A tryptophan, its broad indole ring offering both a greasy face and a hydrogen-bond donor, stood out in the helical site studied here. It belongs to the target, a UPF0147 family protein from a Candidatus Woesearchaeota archaeon. All structures and binding outcomes below were computed, and none was measured.

Target sequence: MTEKEGVNNEAEKLNEIVDALSAINNDPAVPKSVREKVKNSIETLNQENLDLAVKINKSLQELEEITENQGIPAYTKTQIWGAVSLLESVPVEQ

Starting binder, an 84-residue miniprotein: QKSEEEEEKSERKKKREKRLKKRIYQMKEFAEEYEEKLEKKERRERGGGEEEEEEEIRELLMFLRFMRENIRRIEEALRKVISQ

Predicted structure:
């Protein structure tokens, strides 16, 4: 089923991103305010009736706000940048 | 004369390009701080072999590998934006 590989690839990337964000959300060493914002991004990515580009860009905006906060721990910032890098790797509309 | 749709696409491309460049810069500066920490720990380890210091060095190496992978991924995204 070769045509399913293209659709599965996008779904697999979204699952990978959600898994990375869920790991952040479940990590008690991550500040609670960050975990709450990460949860919002997970909810955005899980909405089935939104365009993929809308989900990606909204999540990127939310995560960018976290990384621009100077008060978060270094490893938390790195975890968020891991998710951001995955989001940026998803093809979006031109 | 360009259409409004083409101008909006060009502006979105420029904004994304700026965002990706800013992220790469920030991530590289951040990683540099931890590269300096790694260098200091490697210099202090002379008769080392204490498990705690070896574990800290391994953790820093894993952290830096993760950061480098993230940076490469964003650099690839930037290349794709520029080539569009």
């Amino acid at each position: 089923m070769t045509e399913k590989e293209g659709v599965n690839n996008e779904a697999e990337k979204l699952n990978e991103i959600v898994d990375a964000l869920s790991a952040i959300n479940n990590d008690p060493a991550v500040p609670k305010s960050v975990r709450e914002k990460v949860k919002n991004s997970i909810e955005t990515l899980n909405q089935e009736n939104l365009d993929l580009a809308v989900k990606i860009n909204k999540s990127l905006q939310e995560l960018e706000e976290i990384t621009e906060n100077q008060g978060i721990p270094a490893y938390t910032k790195t975890q968020i940048w891991g998710a951001v890098s995955l989001l940026e790797s998803v093809p979006v509309e031109q | 004369q360009k259409s409004e749709e083409e101008e909006e696409k060009s502006e979105r491309k420029k904004k994304r390009e700026k965002r990706l460049k800013k992220r790469i810069y920030q991530m590289k500066e951040f990683a540099e701080e931890y590269e300096e920490k790694l260098e200091k720990k490697e210099r202090r380890e002379r008769g080392g072999g204490e498990e705690e210091e070896e574990e800290e060095i391994r953790e820093l190496l894993m952290f830096l590998r993760f950061m480098r992978e993230n940076i490469r991924r964003i650099e690839e995204a930037l290349r794709k934006v520029i080539s569009q």

The binder presented two helices. The first ran from the target's Glu88 past Trp81 to Ala74, while the second lay against the target's Thr78 and Ser85. In each round, a script changed the binder and the variant was compared with the working design, the best so far.

Round 1 combined p.Arg16Val, p.Tyr34Met and p.Gln84Leu. On the first helix, Arg16 had held the target's Glu88 by a salt bridge and a backbone hydrogen bond, and Tyr34 had rested on target Ala74. Gln84, in a loop, had grazed target Gln94. The variant came out behind in the prediction. Val16 only brushed target Gln94, Met34 skimmed target Thr78, and Leu84 found no lasting partner. Losing the grip on Glu88 was a plausible cost, though the changes were not separated.

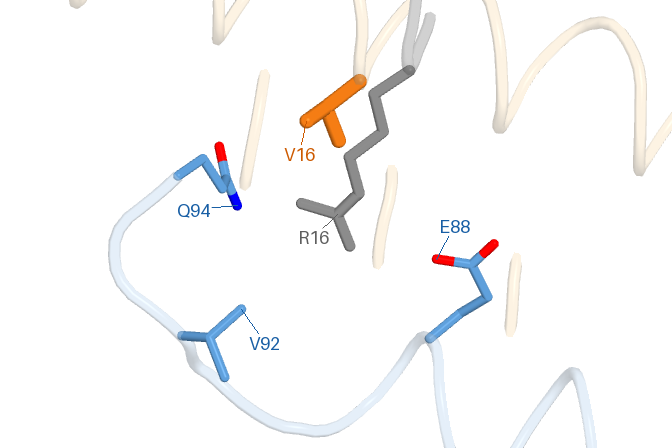
The p.Arg16Val change, old side chain in gray and new in orange, with target Glu88, Val92 and Gln94 in blue. Here and below, any dashes link polar atoms that lie close in one sampled model; the description keeps to bonds found in a majority of the models.

Round 2 tried p.Lys22Tyr, removing a first-helix lysine that had formed a salt bridge with target Glu68. The predicted effect was neutral, and the starting design stayed. Tyr22 made no persistent contact, suggesting that this ion pair had contributed little.

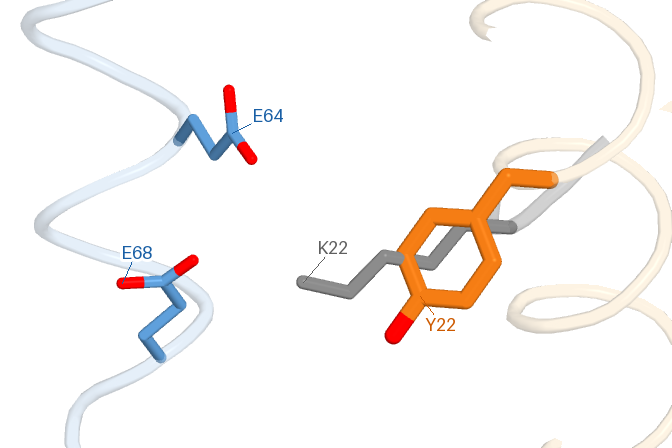
The p.Lys22Tyr change beside target Glu64 and Glu68.

In round 3, p.Leu20Glu replaced a first-helix leucine that had lain against target Glu88. This was predicted to be very harmful, and no reliable binding arrangement emerged. A nonpolar side chain can nestle against a glutamate's carbon stem, whereas a second carboxylate would probably repel its tip.

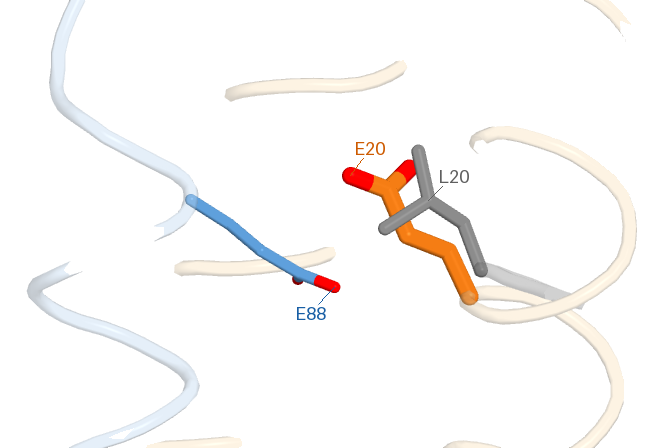
The p.Leu20Glu change next to target Glu88.

Round 4 paired p.Phe30Tyr with p.Asn70Tyr. Phe30, on the first helix, had pressed on target Ala74, Lys77 and Trp81, and Asn70, on the second, had hydrogen-bonded to target Ser85. The pair fell far behind in the prediction. The binder's placement became uncertain. Both changes added bulk, so crowding at either position was possible.

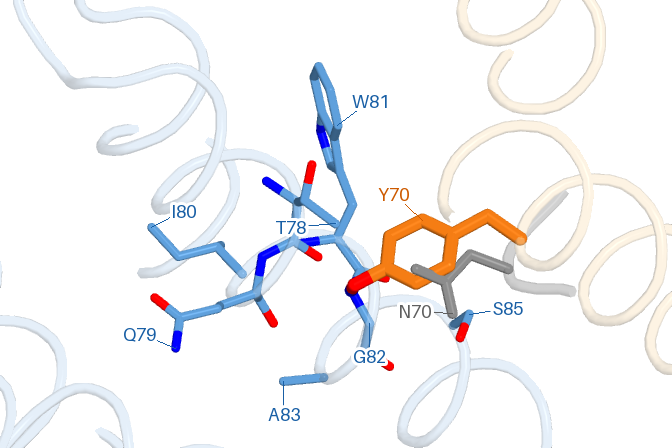
The p.Asn70Tyr change among target residues including Thr78, Trp81, Gly82 and Ser85.

Round 5 brought p.Lys9Tyr and p.Arg12Tyr, early in the first helix. Lys9 had lacked a regular partner, and Arg12 had only grazed target Gln94. The predicted effect was negative. Tyr9 stayed clear of the target, while Tyr12 brushed target Asn57. These sparse contacts did not explain the result, although losing positive charge near an acidic surface may have mattered.

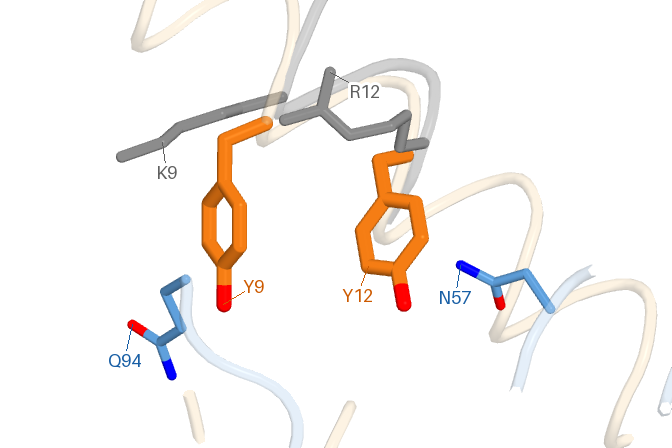
The p.Lys9Tyr and p.Arg12Tyr changes with target Asn57 and Gln94.

Round 6 took p.Tyr34Met alone, again removing the ring from target Ala74. It was predicted to be harmless but brought no gain, and was not kept. Met34 skimmed target Thr78, and the binder's Phe63 and Phe66 picked up packing, perhaps offsetting the loss of Arg16's salt bridge. This pointed to the other changes as the likelier cost in round 1.

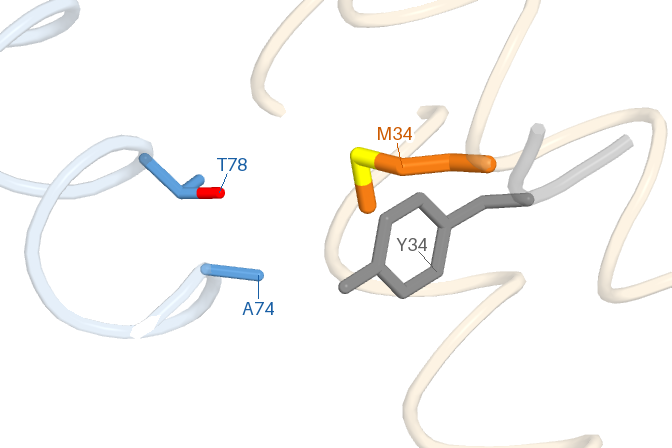
The p.Tyr34Met change near target Ala74 and Thr78.

Round 7 joined p.Lys9Leu, at a position without a steady partner, to p.Arg19Gln, which removed a first-helix salt bridge to target Glu88. The variant came out behind in the prediction. Leu9 remained unengaged, and Gln19 hydrogen-bonded to target Glu64 instead. A neutral amide may have been a poor substitute for the ion pair, though position 9 could have contributed.

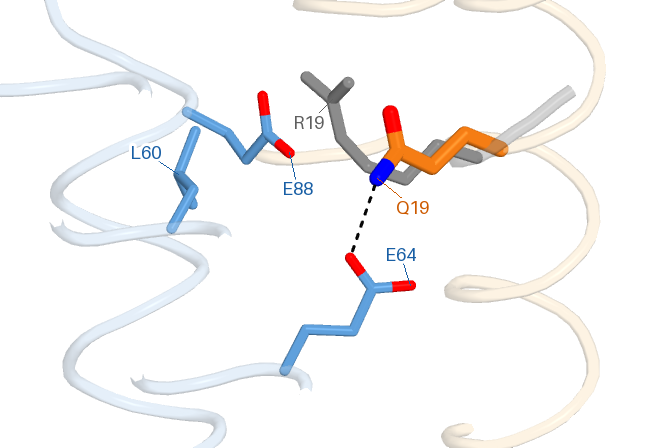
The p.Arg19Gln change with target Leu60, Glu64 and Glu88.

Round 8 made p.Leu20Gln, p.Met27Phe and p.Asn70Asp. Leu20 had leaned on target Glu88, first-helix Met27 on target Trp81, and Asn70 had bonded to target Ser85. The predicted effect was strongly negative, with no dependable model of the complex. Added polarity at 20, a rigid ring at 27 or new charge at 70 could each have been responsible.

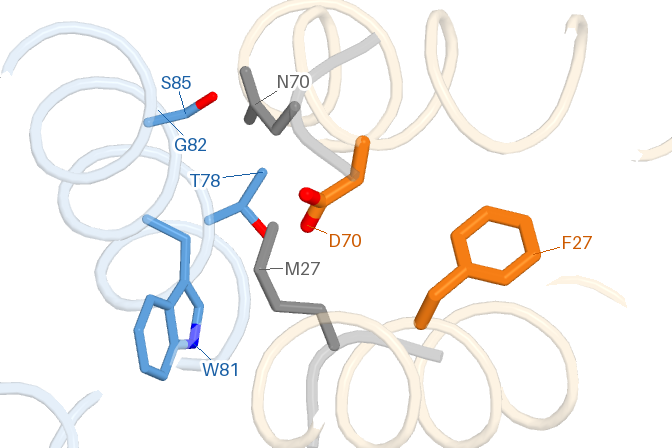
The p.Asn70Asp and p.Met27Phe changes facing target Thr78, Trp81, Gly82 and Ser85.

In round 9, p.Phe30Trp enlarged the ring lying against target Ala74, Lys77 and Trp81. The change was predicted to be harmful. Trp30 kept those partners and added a hydrogen bond to target Thr78, but the binder's Arg16 and Ala77 lost contacts with target Glu88. The larger ring may have nudged the binder, trading a local gain for distant losses.

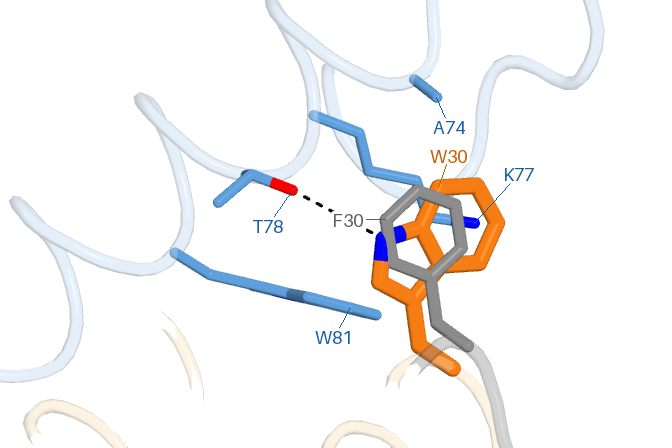
The p.Phe30Trp change with target Ala74, Lys77, Thr78 and Trp81.

Round 10 combined p.Arg23Phe and p.Asn70Ser. Arg23, on the first helix, had formed salt bridges with target Glu64 and Glu88 and lain against target Val84, while Asn70 had bonded to target Ser85. This variant came out ahead in the prediction and became the working design. Phe23 packed against target Glu64 and Val84, and Ser70 lightly touched target Trp81, Gly82 and Ser85. A ring may have covered the valine better, or the small serine may have let the helices settle closer. Neither was tested alone.

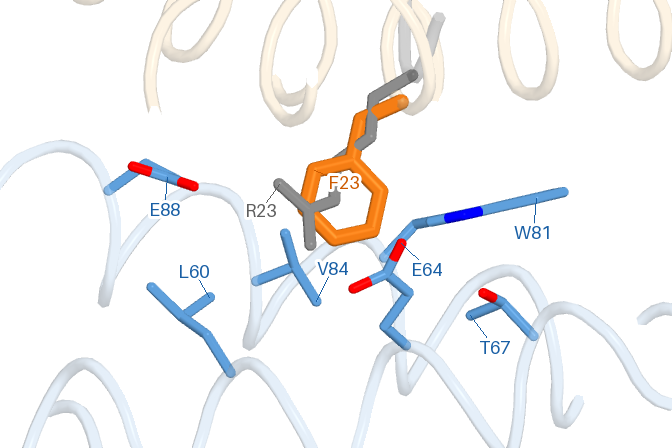
The p.Arg23Phe change amid target residues including Glu64, Trp81, Val84 and Glu88.

Round 11 applied p.Arg16Met, p.Leu20Phe and p.Arg73Tyr. Arg16 and Leu20 had both engaged target Glu88, and second-helix Arg73 had hydrogen-bonded to target Ser85 and rested on target Leu86. The set was predicted to be severely harmful, leaving the binding mode unresolved. Removing both arginines while adding bulk at 20 probably disturbed this end of the site.

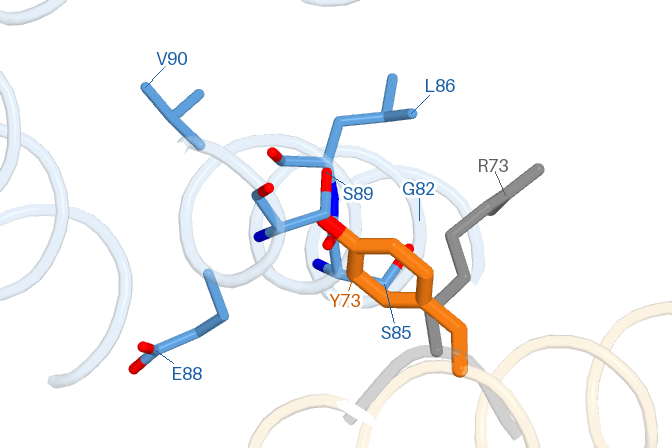
The p.Arg73Tyr change overlaid on the working design's pose, near target Ser85, Leu86, Glu88 and Ser89.

Round 12 tested p.Phe66Arg on the second helix, where the ring had covered target Thr78 and Gly82. The prediction was essentially unchanged, so Phe66 stayed. Arg66 only grazed target Thr78, but the binder's Ile74 gained packing on target Val84 and Glu88, possibly compensating.

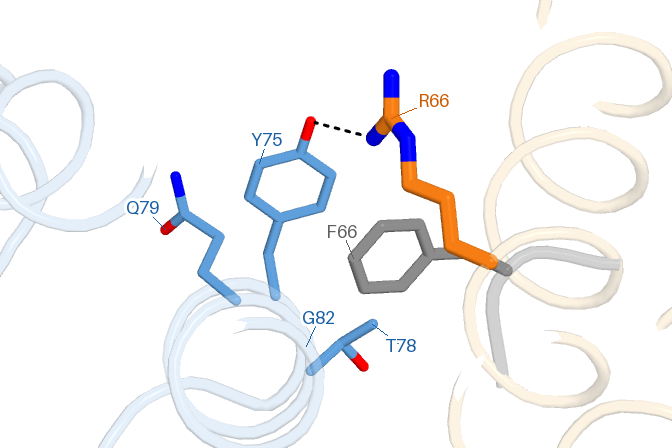
The p.Phe66Arg change with target Tyr75, Thr78, Gln79 and Gly82.

Round 13 paired p.Leu20Ile with p.Gln26Glu. Leu20 had sat against target Glu88, and first-helix Gln26 had lightly touched target Thr67, Glu68 and Trp81. The predicted effect was negative. Ile20 still lay on Glu88, while Glu26 kept only a faint contact with Trp81. Repulsion from Glu68 or isoleucine's poorer fit in a helix might account for this.

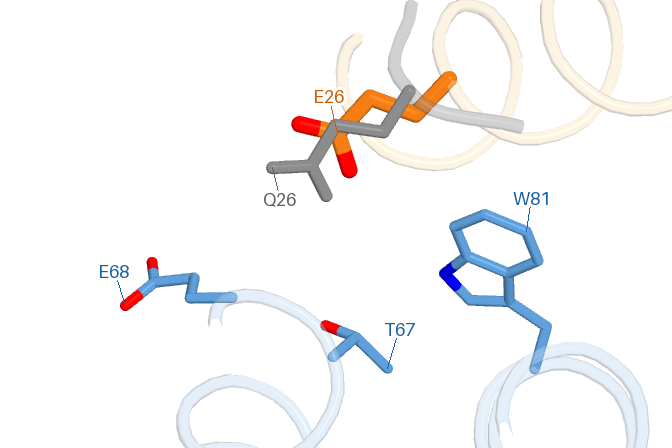
The p.Gln26Glu change near target Thr67, Glu68 and Trp81.

In round 14, p.Arg16Gln alone replaced the arginine bound to both the side chain and backbone of target Glu88. It came out behind in the prediction. Gln16 merely brushed that glutamate, suggesting that arginine's reach and charged, hydrogen-bonding head were useful here.

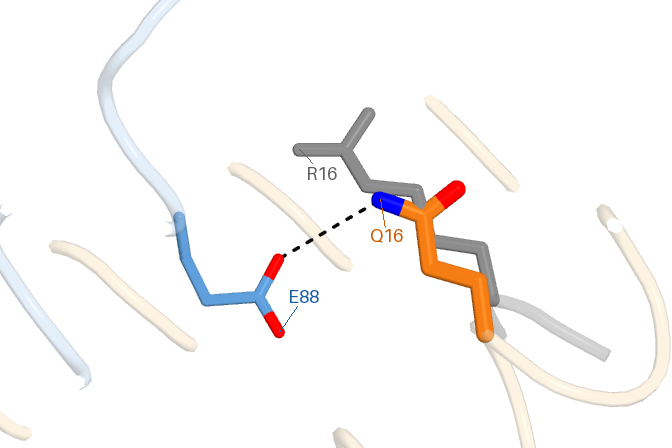
The p.Arg16Gln change opposite target Glu88.

Round 15 made p.Phe30Asp, p.Tyr34Phe and p.Phe63Asp. Phe30 had lain against target Ala74, Lys77, Thr78 and Trp81, Tyr34 had by now only grazed target Ala74, and second-helix Phe63 had rested on target Thr78. The predicted effect was positive, and all three were carried forward. Asp30 formed a salt bridge with target Lys77 and a hydrogen bond with target Trp81. Phe34 settled on target Ala74, and Asp63 on target Tyr75 and Thr78. A short carboxylate plausibly suited the lysine and the indole donor better than a ring had, but the credit belonged to the set.

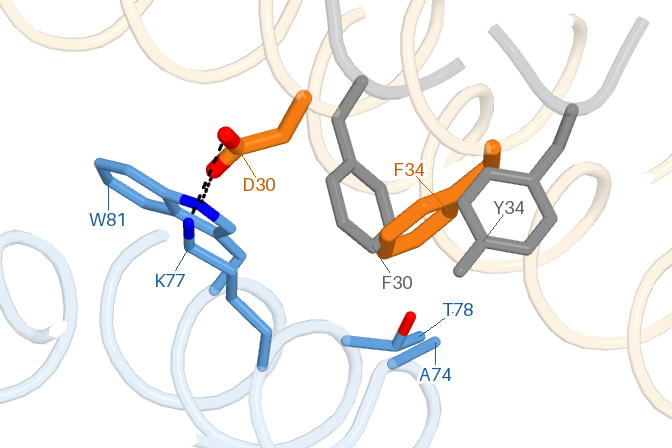
The p.Phe30Asp and p.Tyr34Phe changes with target Ala74, Lys77, Thr78 and Trp81.

Round 16 introduced p.Arg12Gln and p.Lys22Val. In the working design, Arg12 had packed against target Gln94 and Lys22 had paired with target Glu64. The variant landed far behind in the prediction. Neither new residue kept a stable contact, and the binder's Arg73 left target Ser89. Since Lys22 had been replaceable in round 2, either Arg12 mattered more or the lysine had gained importance with its new partner.

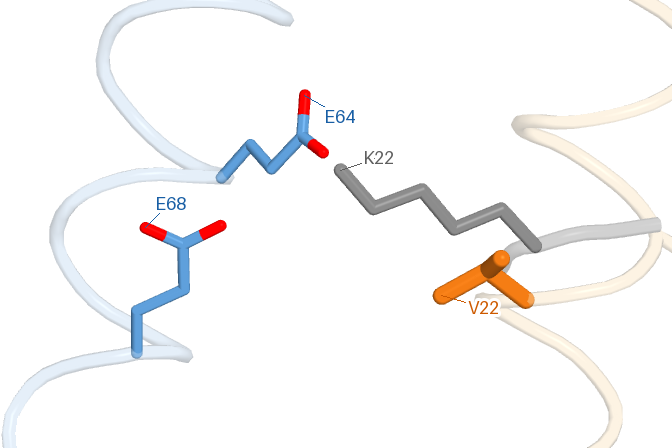
The p.Lys22Val change beside target Glu64 and Glu68.

Round 17 tried p.Lys37Met, at a first-helix position just touching target Ala74. It was predicted to be helpful and joined the working design. Met37 touched Ala74 just as lightly, so the contacts offered no explanation. An uncharged side chain may simply have suited that nonpolar neighbor.

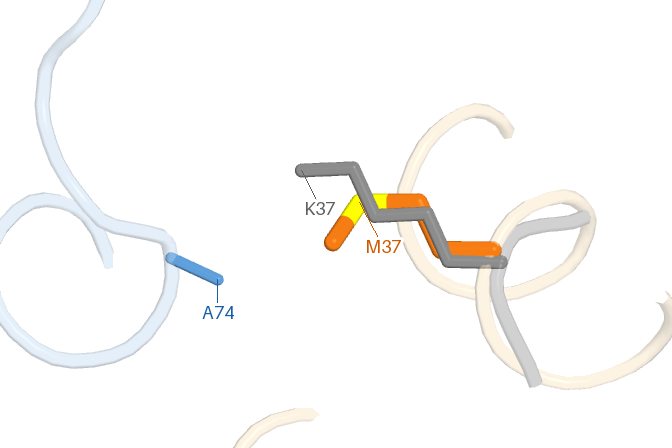
The p.Lys37Met change near target Ala74.

Round 18 combined p.Lys9Glu, p.Arg19Glu and p.Asp63His. Lys9 had brushed target Gln94, Arg19 had bonded to target Asn57 and Glu88, and Asp63 had lain on target Tyr75 and Thr78. The predicted effect was heavily negative, and the binder could not be placed with confidence. Reversing the charge facing Glu88 was a likely cause, though not an isolated one.

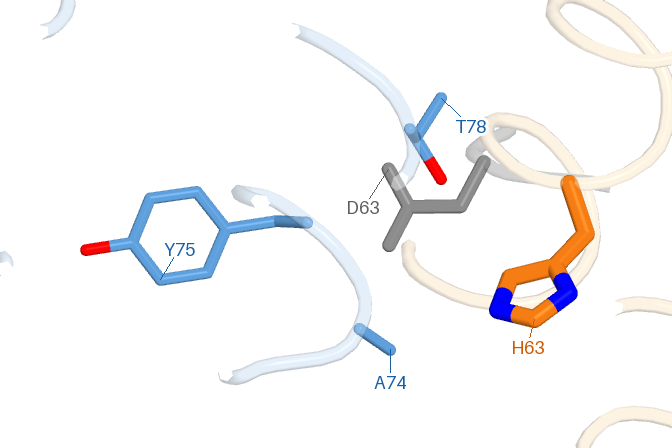
The p.Asp63His change superimposed on the working design's pose, with target Ala74, Tyr75 and Thr78.

Round 19 made p.Arg16Leu, p.Leu20Met and p.Asp63Glu. Arg16 and Leu20 had held target Glu88, and Asp63 had touched target Tyr75 and Thr78. This variant came out far behind in the prediction. No trustworthy arrangement was found, which fitted the earlier sensitivity around Glu88 without clearing position 63.

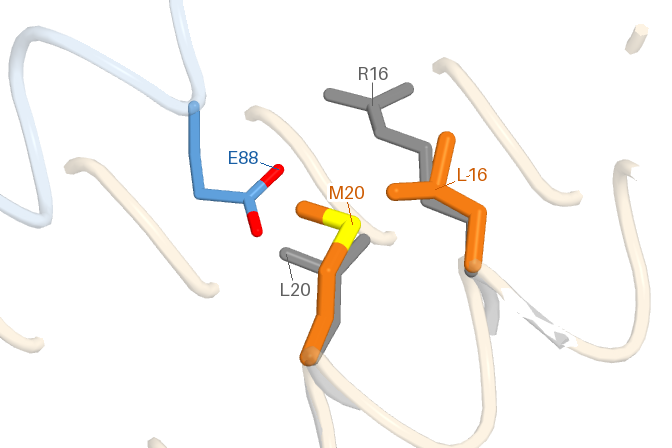
The p.Arg16Leu and p.Leu20Met changes laid over the working design's pose at target Glu88.

The best design overall was that of round 17, carrying p.Arg23Phe, p.Phe30Asp, p.Tyr34Phe, p.Lys37Met, p.Phe63Asp and p.Asn70Ser. It came out far ahead of the start in the prediction, with a confidently modelled interface.

Final binder: QKSEEEEEKSERKKKREKRLKKFIYQMKEDAEEFEEMLEKKERRERGGGEEEEEEEIRELLMDLRFMRESIRRIEEALRKVISQ

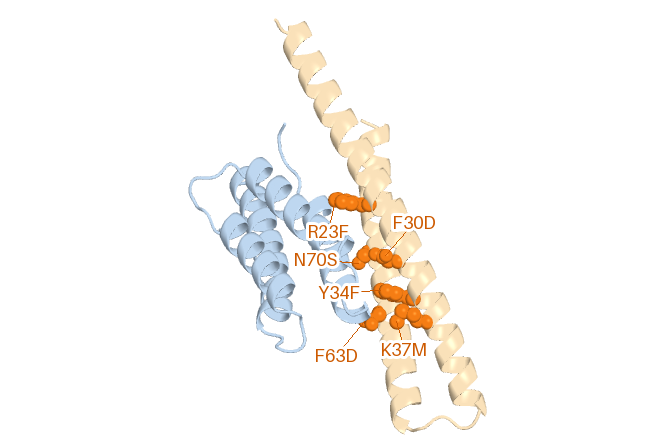
The whole final complex, target in pale blue and binder in pale orange, with side chains that differ from the start as orange spheres.

Against this target, the predictions favored surrounding its Glu88 with binder arginines at 16 and 19 and a leucine at 20. Every variant altering one of these fell behind, although only 16 and 20 were changed alone. Around the target's Trp81 and Val84, the favored design placed nonpolar Phe23, Met27, Met67 and Ile74, with a small serine at 70 and Arg73 bonding to target Ser85. Further along, it offered Asp30 to the target's Lys77 and Trp81, Phe34 and Met37 to target Ala74, and Asp63 to target Tyr75 and Thr78. Of the retained changes, only Met37 earned its predicted gain alone. The predictions argued against acidic side chains facing Glu88 and a larger ring at binder position 30 and, less certainly, against bulk at 70 or stripping positive charge from the early part of the first helix.